# Mutating a minibinder against a bacterial dihydrofolate reductase

A tryptophan, set in a loop between a proline and a lysine, marks the site on our target, dihydrofolate reductase from bacterium BMS3Abin04. Around it, nonpolar side chains mingle with lysines and arginines.

Target sequence: MKKIIIAAISENNIIGKNGILPWKSKEEMTVFKQLTTNNPVIMGRKTYDSLKRVLKGRTNLILSHSVNERNEKKEVKFFNSFSSVYKFCEKENYEKVFIIGGGEVFKEEINNVDEMFISIMKGDFEGDVFFPEINENIWHINMVVYYSDFILYKYIRNSN

Starting binder, a helical protein of 91 residues: MEFTPKVRKALEKYIDVAYEELMQDPEFAEAAEDMSKEDIKEYMLNILKSVSDYVEEIEKINKMPEEEVAEEVRKIVKELKEDFYFIILNY

Modelled complex:
Amino acid sequence: MKKIIIAAISENNIIGKNGILPWKSKEEMTVFKQLTTNNPVIMGRKTYDSLKRVLKGRTNLILSHSVNERNEKKEVKFFNSFSSVYKFCEKENYEKVFIIGGGEVFKEEINNVDEMFISIMKGDFEGDVFFPEINENIWHINMVVYYSDFILYKYIRNSN
Amino acid sequence: MEFTPKVRKALEKYIDVAYEELMQDPEFAEAAEDMSKEDIKEYMLNILKSVSDYVEEIEKINKMPEEEVAEEVRKIVKELKEDFYFIILNY
């Protein structure tokens, strides 16, 4: 199973403010949906609470320290560890799983995933959540796509 | 960033109107079926506090004379309604 981070990051390394993206980009939202639709998405509880809803067309897998099965729905499941969520994904025979945030989830998983889709949003933004440093000894850019207000990079783990 | 009392009062009025208009659209109502009225209004307020363009506009409106606030808040909430519609349907 391929583990994939997908994130939008400002040029000054911001990924959020008050649980919301500090920029407006219809094109980036469309790309995010196109890449993740029909796949499971993993997110932290704060990110899930900030969305106020289920991301449609995707199985929403929520990491939380306390698991409450009464909150589960058809497309929403809760887990208390990455080990348990990945075991669920393998049992379901998913080919891909996307890790979509927040900052603590990215920090924990950046050195464990196989690929990353990183959108660099043009400009500096005020925010309170930062993306972890991308280590060039681990990661290289495989693909670059230019959009009007961001650049999409695909990172692949270096061969070793 | 905070809303002044005059801006907050106008936002409460126009966000309520925006909510009612959004829920009249069947596609939006279906997409937002898991959200309460309070979730939707809180989300819209958080956009105003977090998205750079909106933060700048609110800061300008906070400094305006009271008689100008209602129309400027109405305009910003009209834009917010369109952005929120797009977010809910396309994210």

All structures here are predicted, and every outcome is computed from their interfaces rather than measured. Each trial mutates the current lead, the best design so far, and its mutations are carried forward only if they improve on it.

## Trial 1: p.Glu42Gln and p.Tyr91Ile

The pair p.Glu42Gln and p.Tyr91Ile comes out behind in the prediction. In binder helix 3, neutral Gln42 gives up the salt bridge to target Lys52. At the binder's C-terminus, Ile91 still meets target Phe32 and Arg58 but trades Met29 for Leu55. Either the lost charge or the lost ring could be responsible.

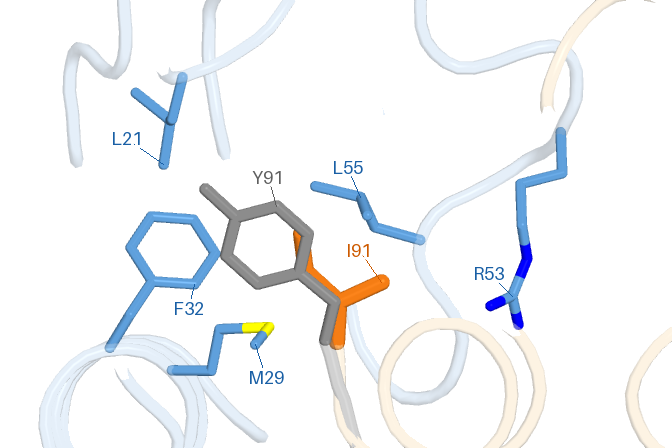
The p.Tyr91Ile site, with the old side chain gray, the new one orange, and target residues including Met29, Phe32 and Leu55 blue. Here and below, any dashes link polar atoms that lie close in one sampled model; a bond that most other predictions lack is treated as absent in the text.

## Trial 2: p.Asp39Asn and p.Asn46Tyr

Combining p.Asp39Asn with p.Asn46Tyr brings a large predicted loss. In the current lead, these helix 3 residues rest against target Lys52 and Ile20, respectively. The mutant cannot be placed reliably on the target, so weaker charge attraction and crowding by tyrosine remain conjectures.

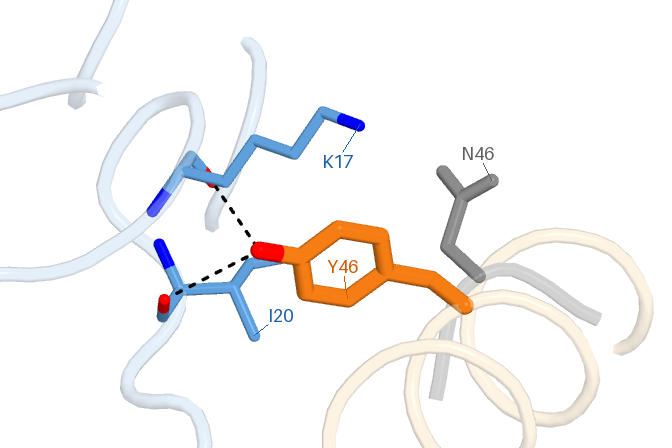
The p.Asn46Tyr site with target Lys17 and Ile20.

## Trial 3: p.Asn46Asp and p.Val51Asp

With p.Asn46Asp and p.Val51Asp, predicted affinity falls sharply. Binder Asn46 originally lies against target Ile20, and binder Val51, in a loop, against target Lys24. The mutant's binding geometry is uncertain. Even near lysines, carboxylates may cost too much to strip of water at closely packed positions.

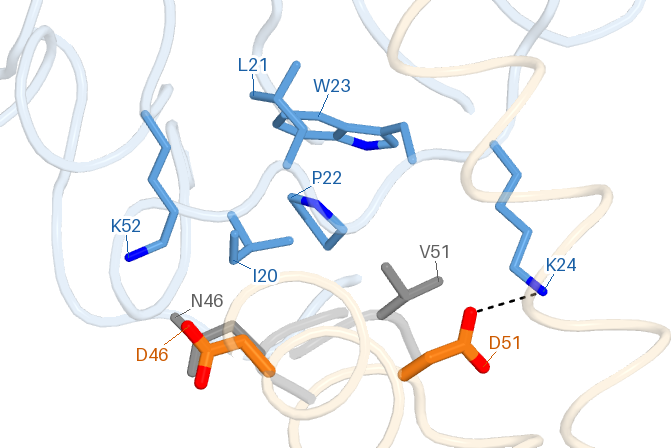
Mutations p.Asn46Asp and p.Val51Asp with target residues Ile20 through Lys24, and Lys52.

## Trial 4: p.Ala32Leu

The mutation p.Ala32Leu is predicted to be harmless, but offers no gain and is set aside. Ala32, in binder helix 2, has no lasting target contact, and leucine only grazes target Arg53. Binder Asn46 gains a hydrogen bond to the backbone of target Asn18, perhaps offset by lost salt bridges to target Lys56.

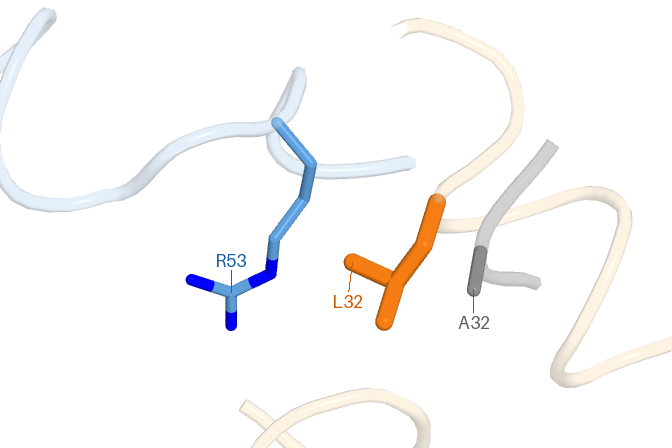
The p.Ala32Leu site with target Arg53.

## Trial 5: p.Ile87Phe and p.Ile88Glu

Together, p.Ile87Phe and p.Ile88Glu are predicted to be harmful. In binder helix 5, Phe87 contacts target Lys24 and Met29 but loses the backbone hydrogen bond to target Arg53, while Glu88 adds a salt bridge to that arginine. Elsewhere, binder Tyr43 parts from target Leu51 and Lys52. A new charge pair does not guarantee a better interface.

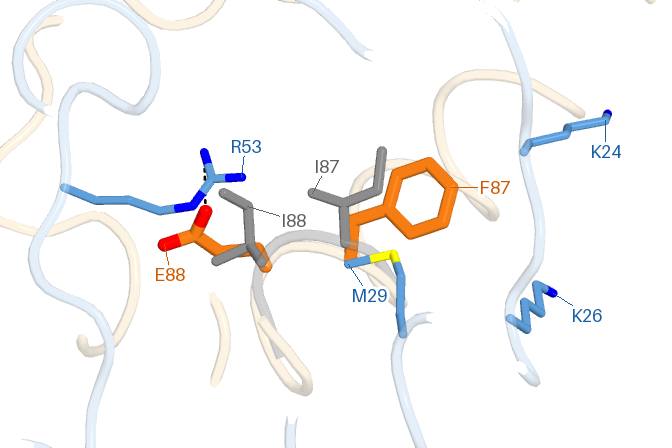
Mutations p.Ile87Phe and p.Ile88Glu with target Lys24, Lys26, Met29 and Arg53.

## Trial 6: p.Ile87Phe and p.Asn90Tyr

Pairing p.Ile87Phe with p.Asn90Tyr yields a predicted gain, and both enter the current lead. This time binder Phe87 preserves isoleucine's contacts with target Met29 and Arg53, while nearby Tyr90 brushes target Met29, Thr30 and Lys33. Binder Asp39 gains a salt bridge to target Lys52, and binder Val51 reaches target Trp23. The rings may seat helix 5 better, though neither mutation is tested alone.

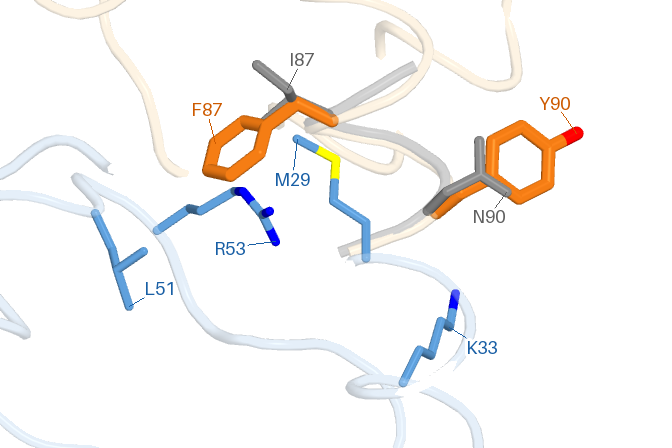
Mutations p.Ile87Phe and p.Asn90Tyr with target Met29, Lys33, Leu51 and Arg53.

## Trial 7: p.Asn46His and p.Lys49Arg

Predicted affinity falls with p.Asn46His and p.Lys49Arg. Binder His46 retains asparagine's contacts with target Asn18 and Ile20, and binder Arg49 is as peripheral as the lysine it replaces. The cost may lie farther away, where binder Asp39 loses its hold on target Lys52.

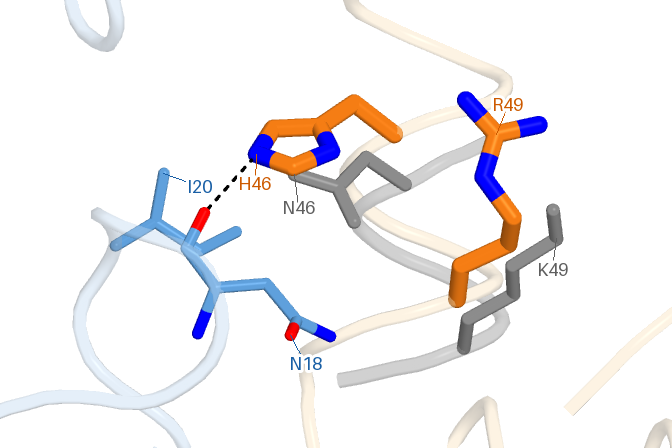
Mutations p.Asn46His and p.Lys49Arg with target Asn18 and Ile20.

## Trial 8: p.Phe86Pro

The p.Phe86Pro variant comes out far behind in the prediction. Binder Phe86 lays its ring against target Lys26 and Met29, whereas the mutant yields no dependable complex. Proline removes that aromatic surface and, lacking a backbone amide hydrogen, probably disrupts helix 5 too.

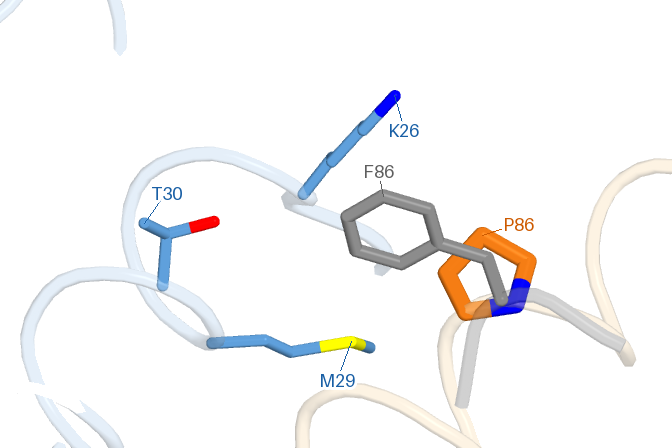
The p.Phe86Pro site with target Lys26, Met29 and Thr30.

## Trial 9: p.Ala32Leu and p.Ser50Val

With p.Ala32Leu and p.Ser50Val, predicted affinity rises, and both are kept. At the end of binder helix 3, Val50 exchanges serine's hydrogen bond to target Asn18 for nonpolar contact with target Pro22. Binder Leu32 only skims target Lys52, while binder Glu27 replaces Glu33 in pairing with target Lys56. The benefit may come from the combined adjustment.

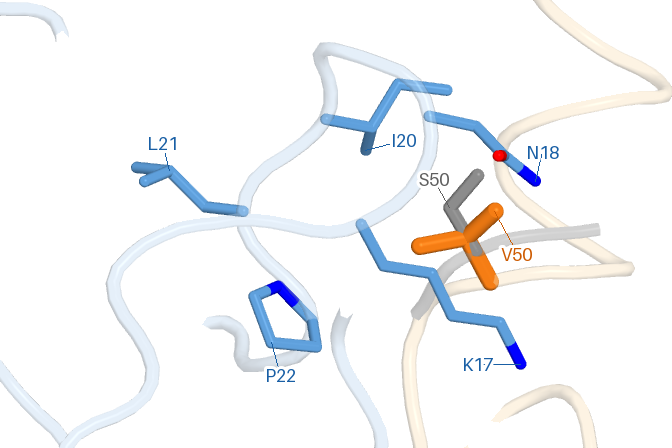
The p.Ser50Val site with target Lys17, Asn18, Ile20 and Pro22.

## Trial 10: p.Phe86Tyr and p.Ile88Met

Introducing p.Phe86Tyr and p.Ile88Met gives a predicted loss. Both helix 5 positions retain their partners, and the new hydroxyl even hydrogen-bonds to target Thr30. The contacts do not explain the setback.

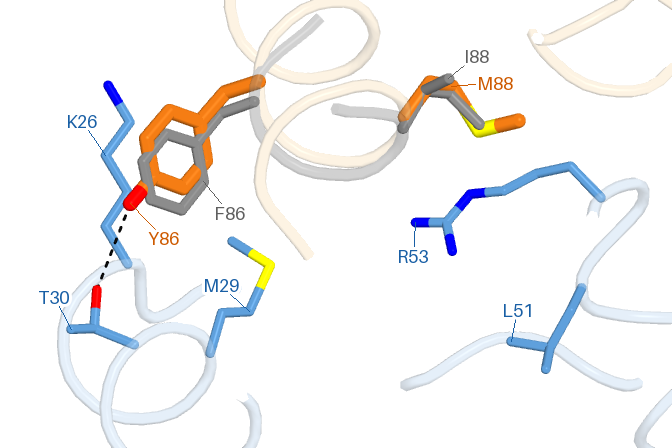
Mutations p.Phe86Tyr and p.Ile88Met with target Lys26, Met29, Thr30 and Arg53.

## Trial 11: p.Ala70Pro

The mutation p.Ala70Pro is predicted to be harmful. Neither residue makes sustained contact with the target. Position 70 belongs to binder helix 5, however, so proline may distort a helix that carries much of the interface.

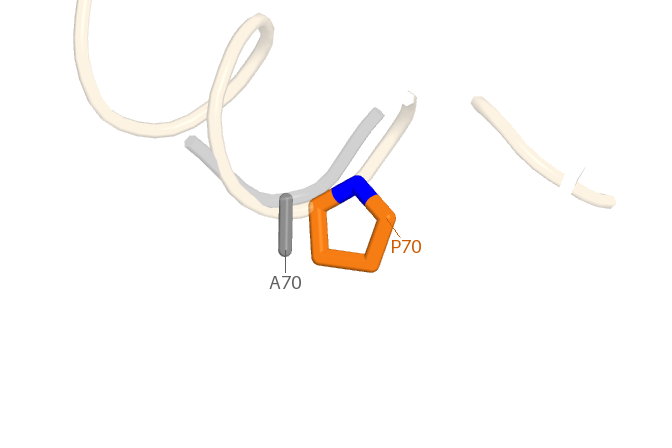
The p.Ala70Pro site, with no target residue near enough to show.

## Trial 12: p.Lys6Ala

With p.Lys6Ala, the design comes out behind in the prediction. This position in binder helix 1 is off the interface before and after, so contacts offer no explanation. An effect on the binder's own fold is possible.

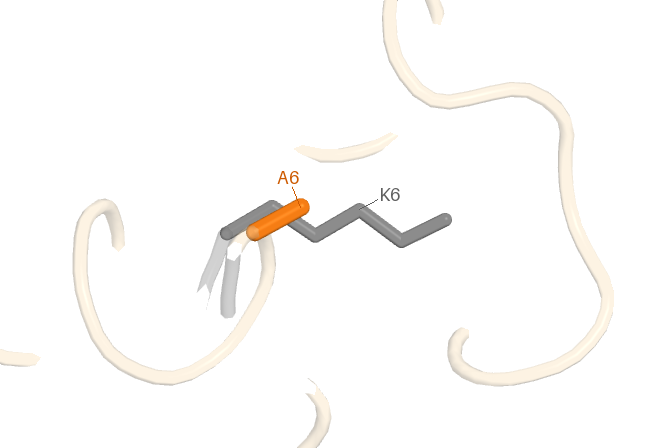
The p.Lys6Ala site, too distant for any target residue to appear.

## Trial 13: p.Glu33Asp and p.Val51Ala

The mutations p.Glu33Asp and p.Val51Ala produce a steep predicted loss. Both shorten binder loop residues: Glu33 pairs with target Lys73, and Val51 nestles against target Pro22, Trp23 and Lys24. The mutant has no trustworthy placement. As in trial 3, losing valine is a plausible cause, but a second mutation clouds the inference.

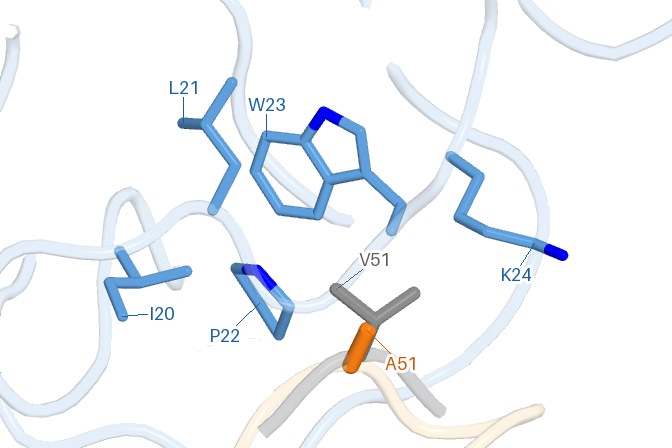
The p.Val51Ala site with target residues Ile20 through Lys24.

## Trial 14: p.Met35Gln

The p.Met35Gln variant comes out ahead in the prediction and becomes the current lead. In the binder loop before helix 3, glutamine keeps methionine's packing against target Lys52 and adds a hydrogen bond to that residue's backbone. An amide of similar length seems well suited to a target loop with backbone groups available. Binder Leu32 also settles against Lys52, and binder Tyr43 hydrogen-bonds to the backbone of target Ser50.

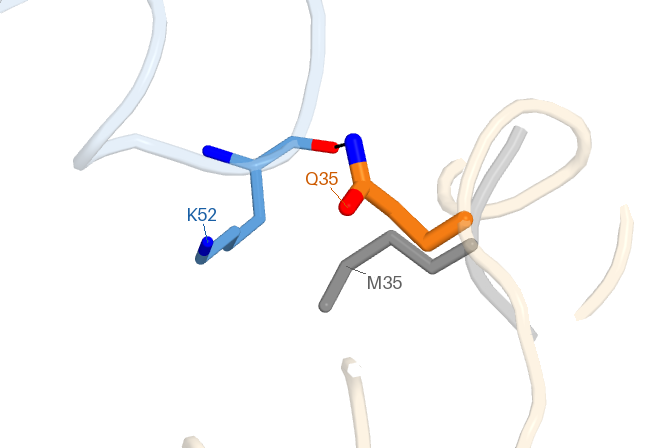
The p.Met35Gln site with target Lys52.

## Trial 15: p.Ile47Tyr

Making p.Ile47Tyr leaves predicted affinity about level, so isoleucine stays. The larger helix 3 residue turns a glancing contact with target Ile20 into firm packing, but binder Val51 loses touch with target Trp23. These effects may cancel.

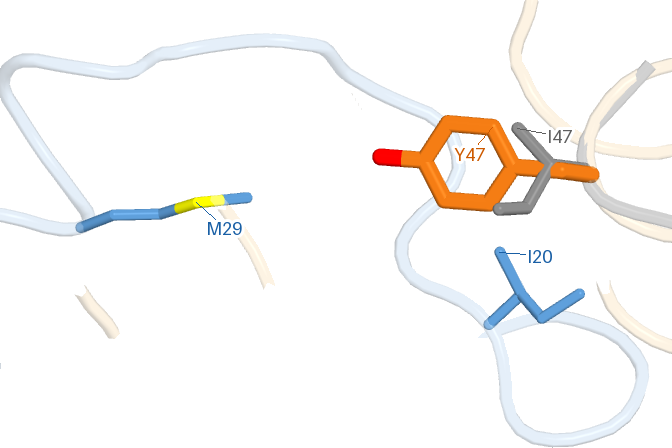
The p.Ile47Tyr site with target Ile20 and Met29.

## Trial 16: p.Val50Ser

The reversion p.Val50Ser is predicted to be neutral and is not adopted. Binder Ser50 gives up target Pro22 and recovers its hydrogen bond to target Asn18. Valine is thus dispensable in this background, a caution against crediting it alone for trial 9.

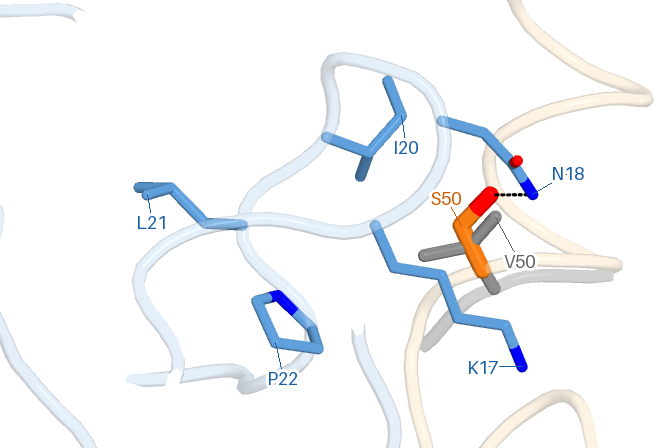
The p.Val50Ser site with target Lys17, Asn18, Ile20 and Pro22.

## Trial 17: p.Val50Glu

The p.Val50Glu variant roughly ties with the current lead in the prediction, and valine remains. Binder Glu50 forms a salt bridge with target Lys17 and a hydrogen bond with target Asn18, but leaves target Pro22. Polar and nonpolar contacts appear interchangeable here.

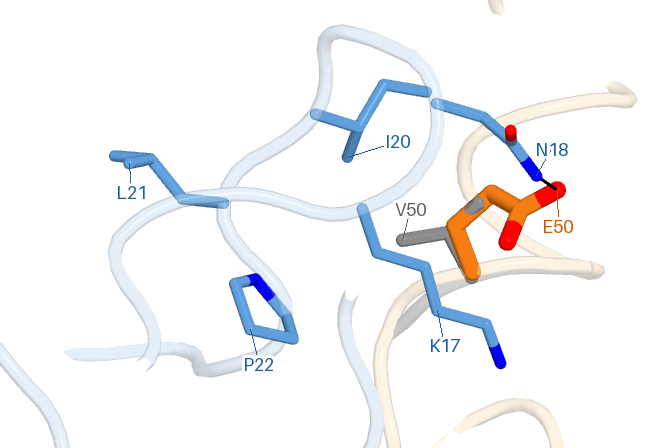
The p.Val50Glu site with target Lys17, Asn18, Ile20 and Pro22.

## Trial 18: p.Ala31Tyr and p.Tyr43Phe

Together, p.Ala31Tyr and p.Tyr43Phe are predicted to be very harmful. In binder helix 2, Tyr31 extends beyond target Arg53 to Lys56, which loses its salt bridge with binder Glu27. Binder Phe43 still touches target Ile20 and Lys52 but has no hydroxyl for the backbone of target Ser50. Either lost polar contact could matter.

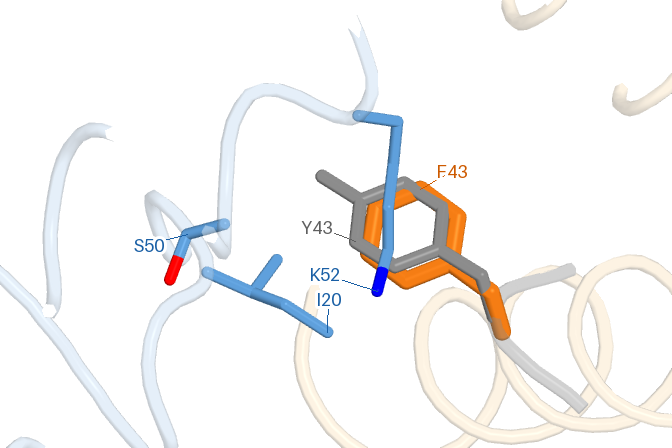
The p.Tyr43Phe site with target Ile20, Ser50 and Lys52.

## The final design

The best design is the one from trial 14, carrying p.Ala32Leu, p.Met35Gln, p.Ser50Val, p.Ile87Phe and p.Asn90Tyr. It comes out far ahead of the start in the prediction, with a confidently modelled interface.

Final sequence: MEFTPKVRKALEKYIDVAYEELMQDPEFAEALEDQSKEDIKEYMLNILKVVSDYVEEIEKINKMPEEEVAEEVRKIVKELKEDFYFFILYY

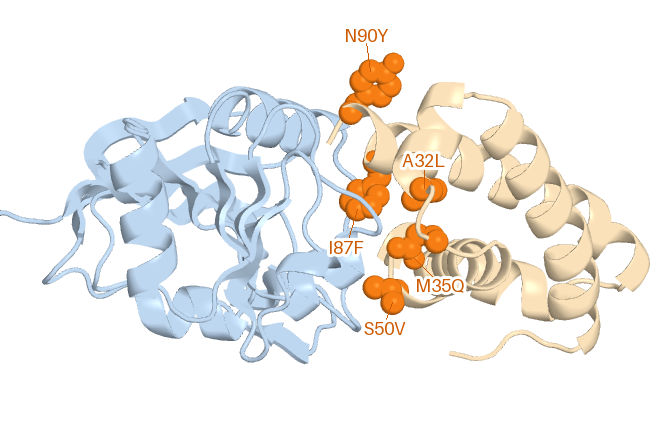
The final complex, with the target pale blue, the binder pale orange, and side chains that differ from the start as orange spheres.

## What this target wants from a binder

The predictions favor nonpolar packing bordered by acidic residues. Binder Phe86, Phe87 and Tyr91 gather aromatic rings around target Met29, with Phe87 favored in company with Tyr90. Binder Val51 fits against the target's Trp23 loop, while binder Ser52 pairs backbone to backbone with target Pro22. Binder Glu27 and Asp34 meet target Lys56 and Lys73, respectively, and binder Glu79 and Asp83 meet target Lys24.

Near target Ser50 and Lys52, the models favor side chains that both pack and hydrogen-bond to backbone, as binder Gln35 and Tyr43 do. Binder position 50 is permissive, accepting valine, serine or glutamate.

The predictions argue against proline in helix 5 and alanine at binder position 6. More tentatively, since the evidence comes from paired mutations, they disfavor replacing binder Asn46, Val51 or Ile88, or removing the Tyr43 hydroxyl. An added salt bridge or hydrogen bond is best judged by how the whole modelled interface responds.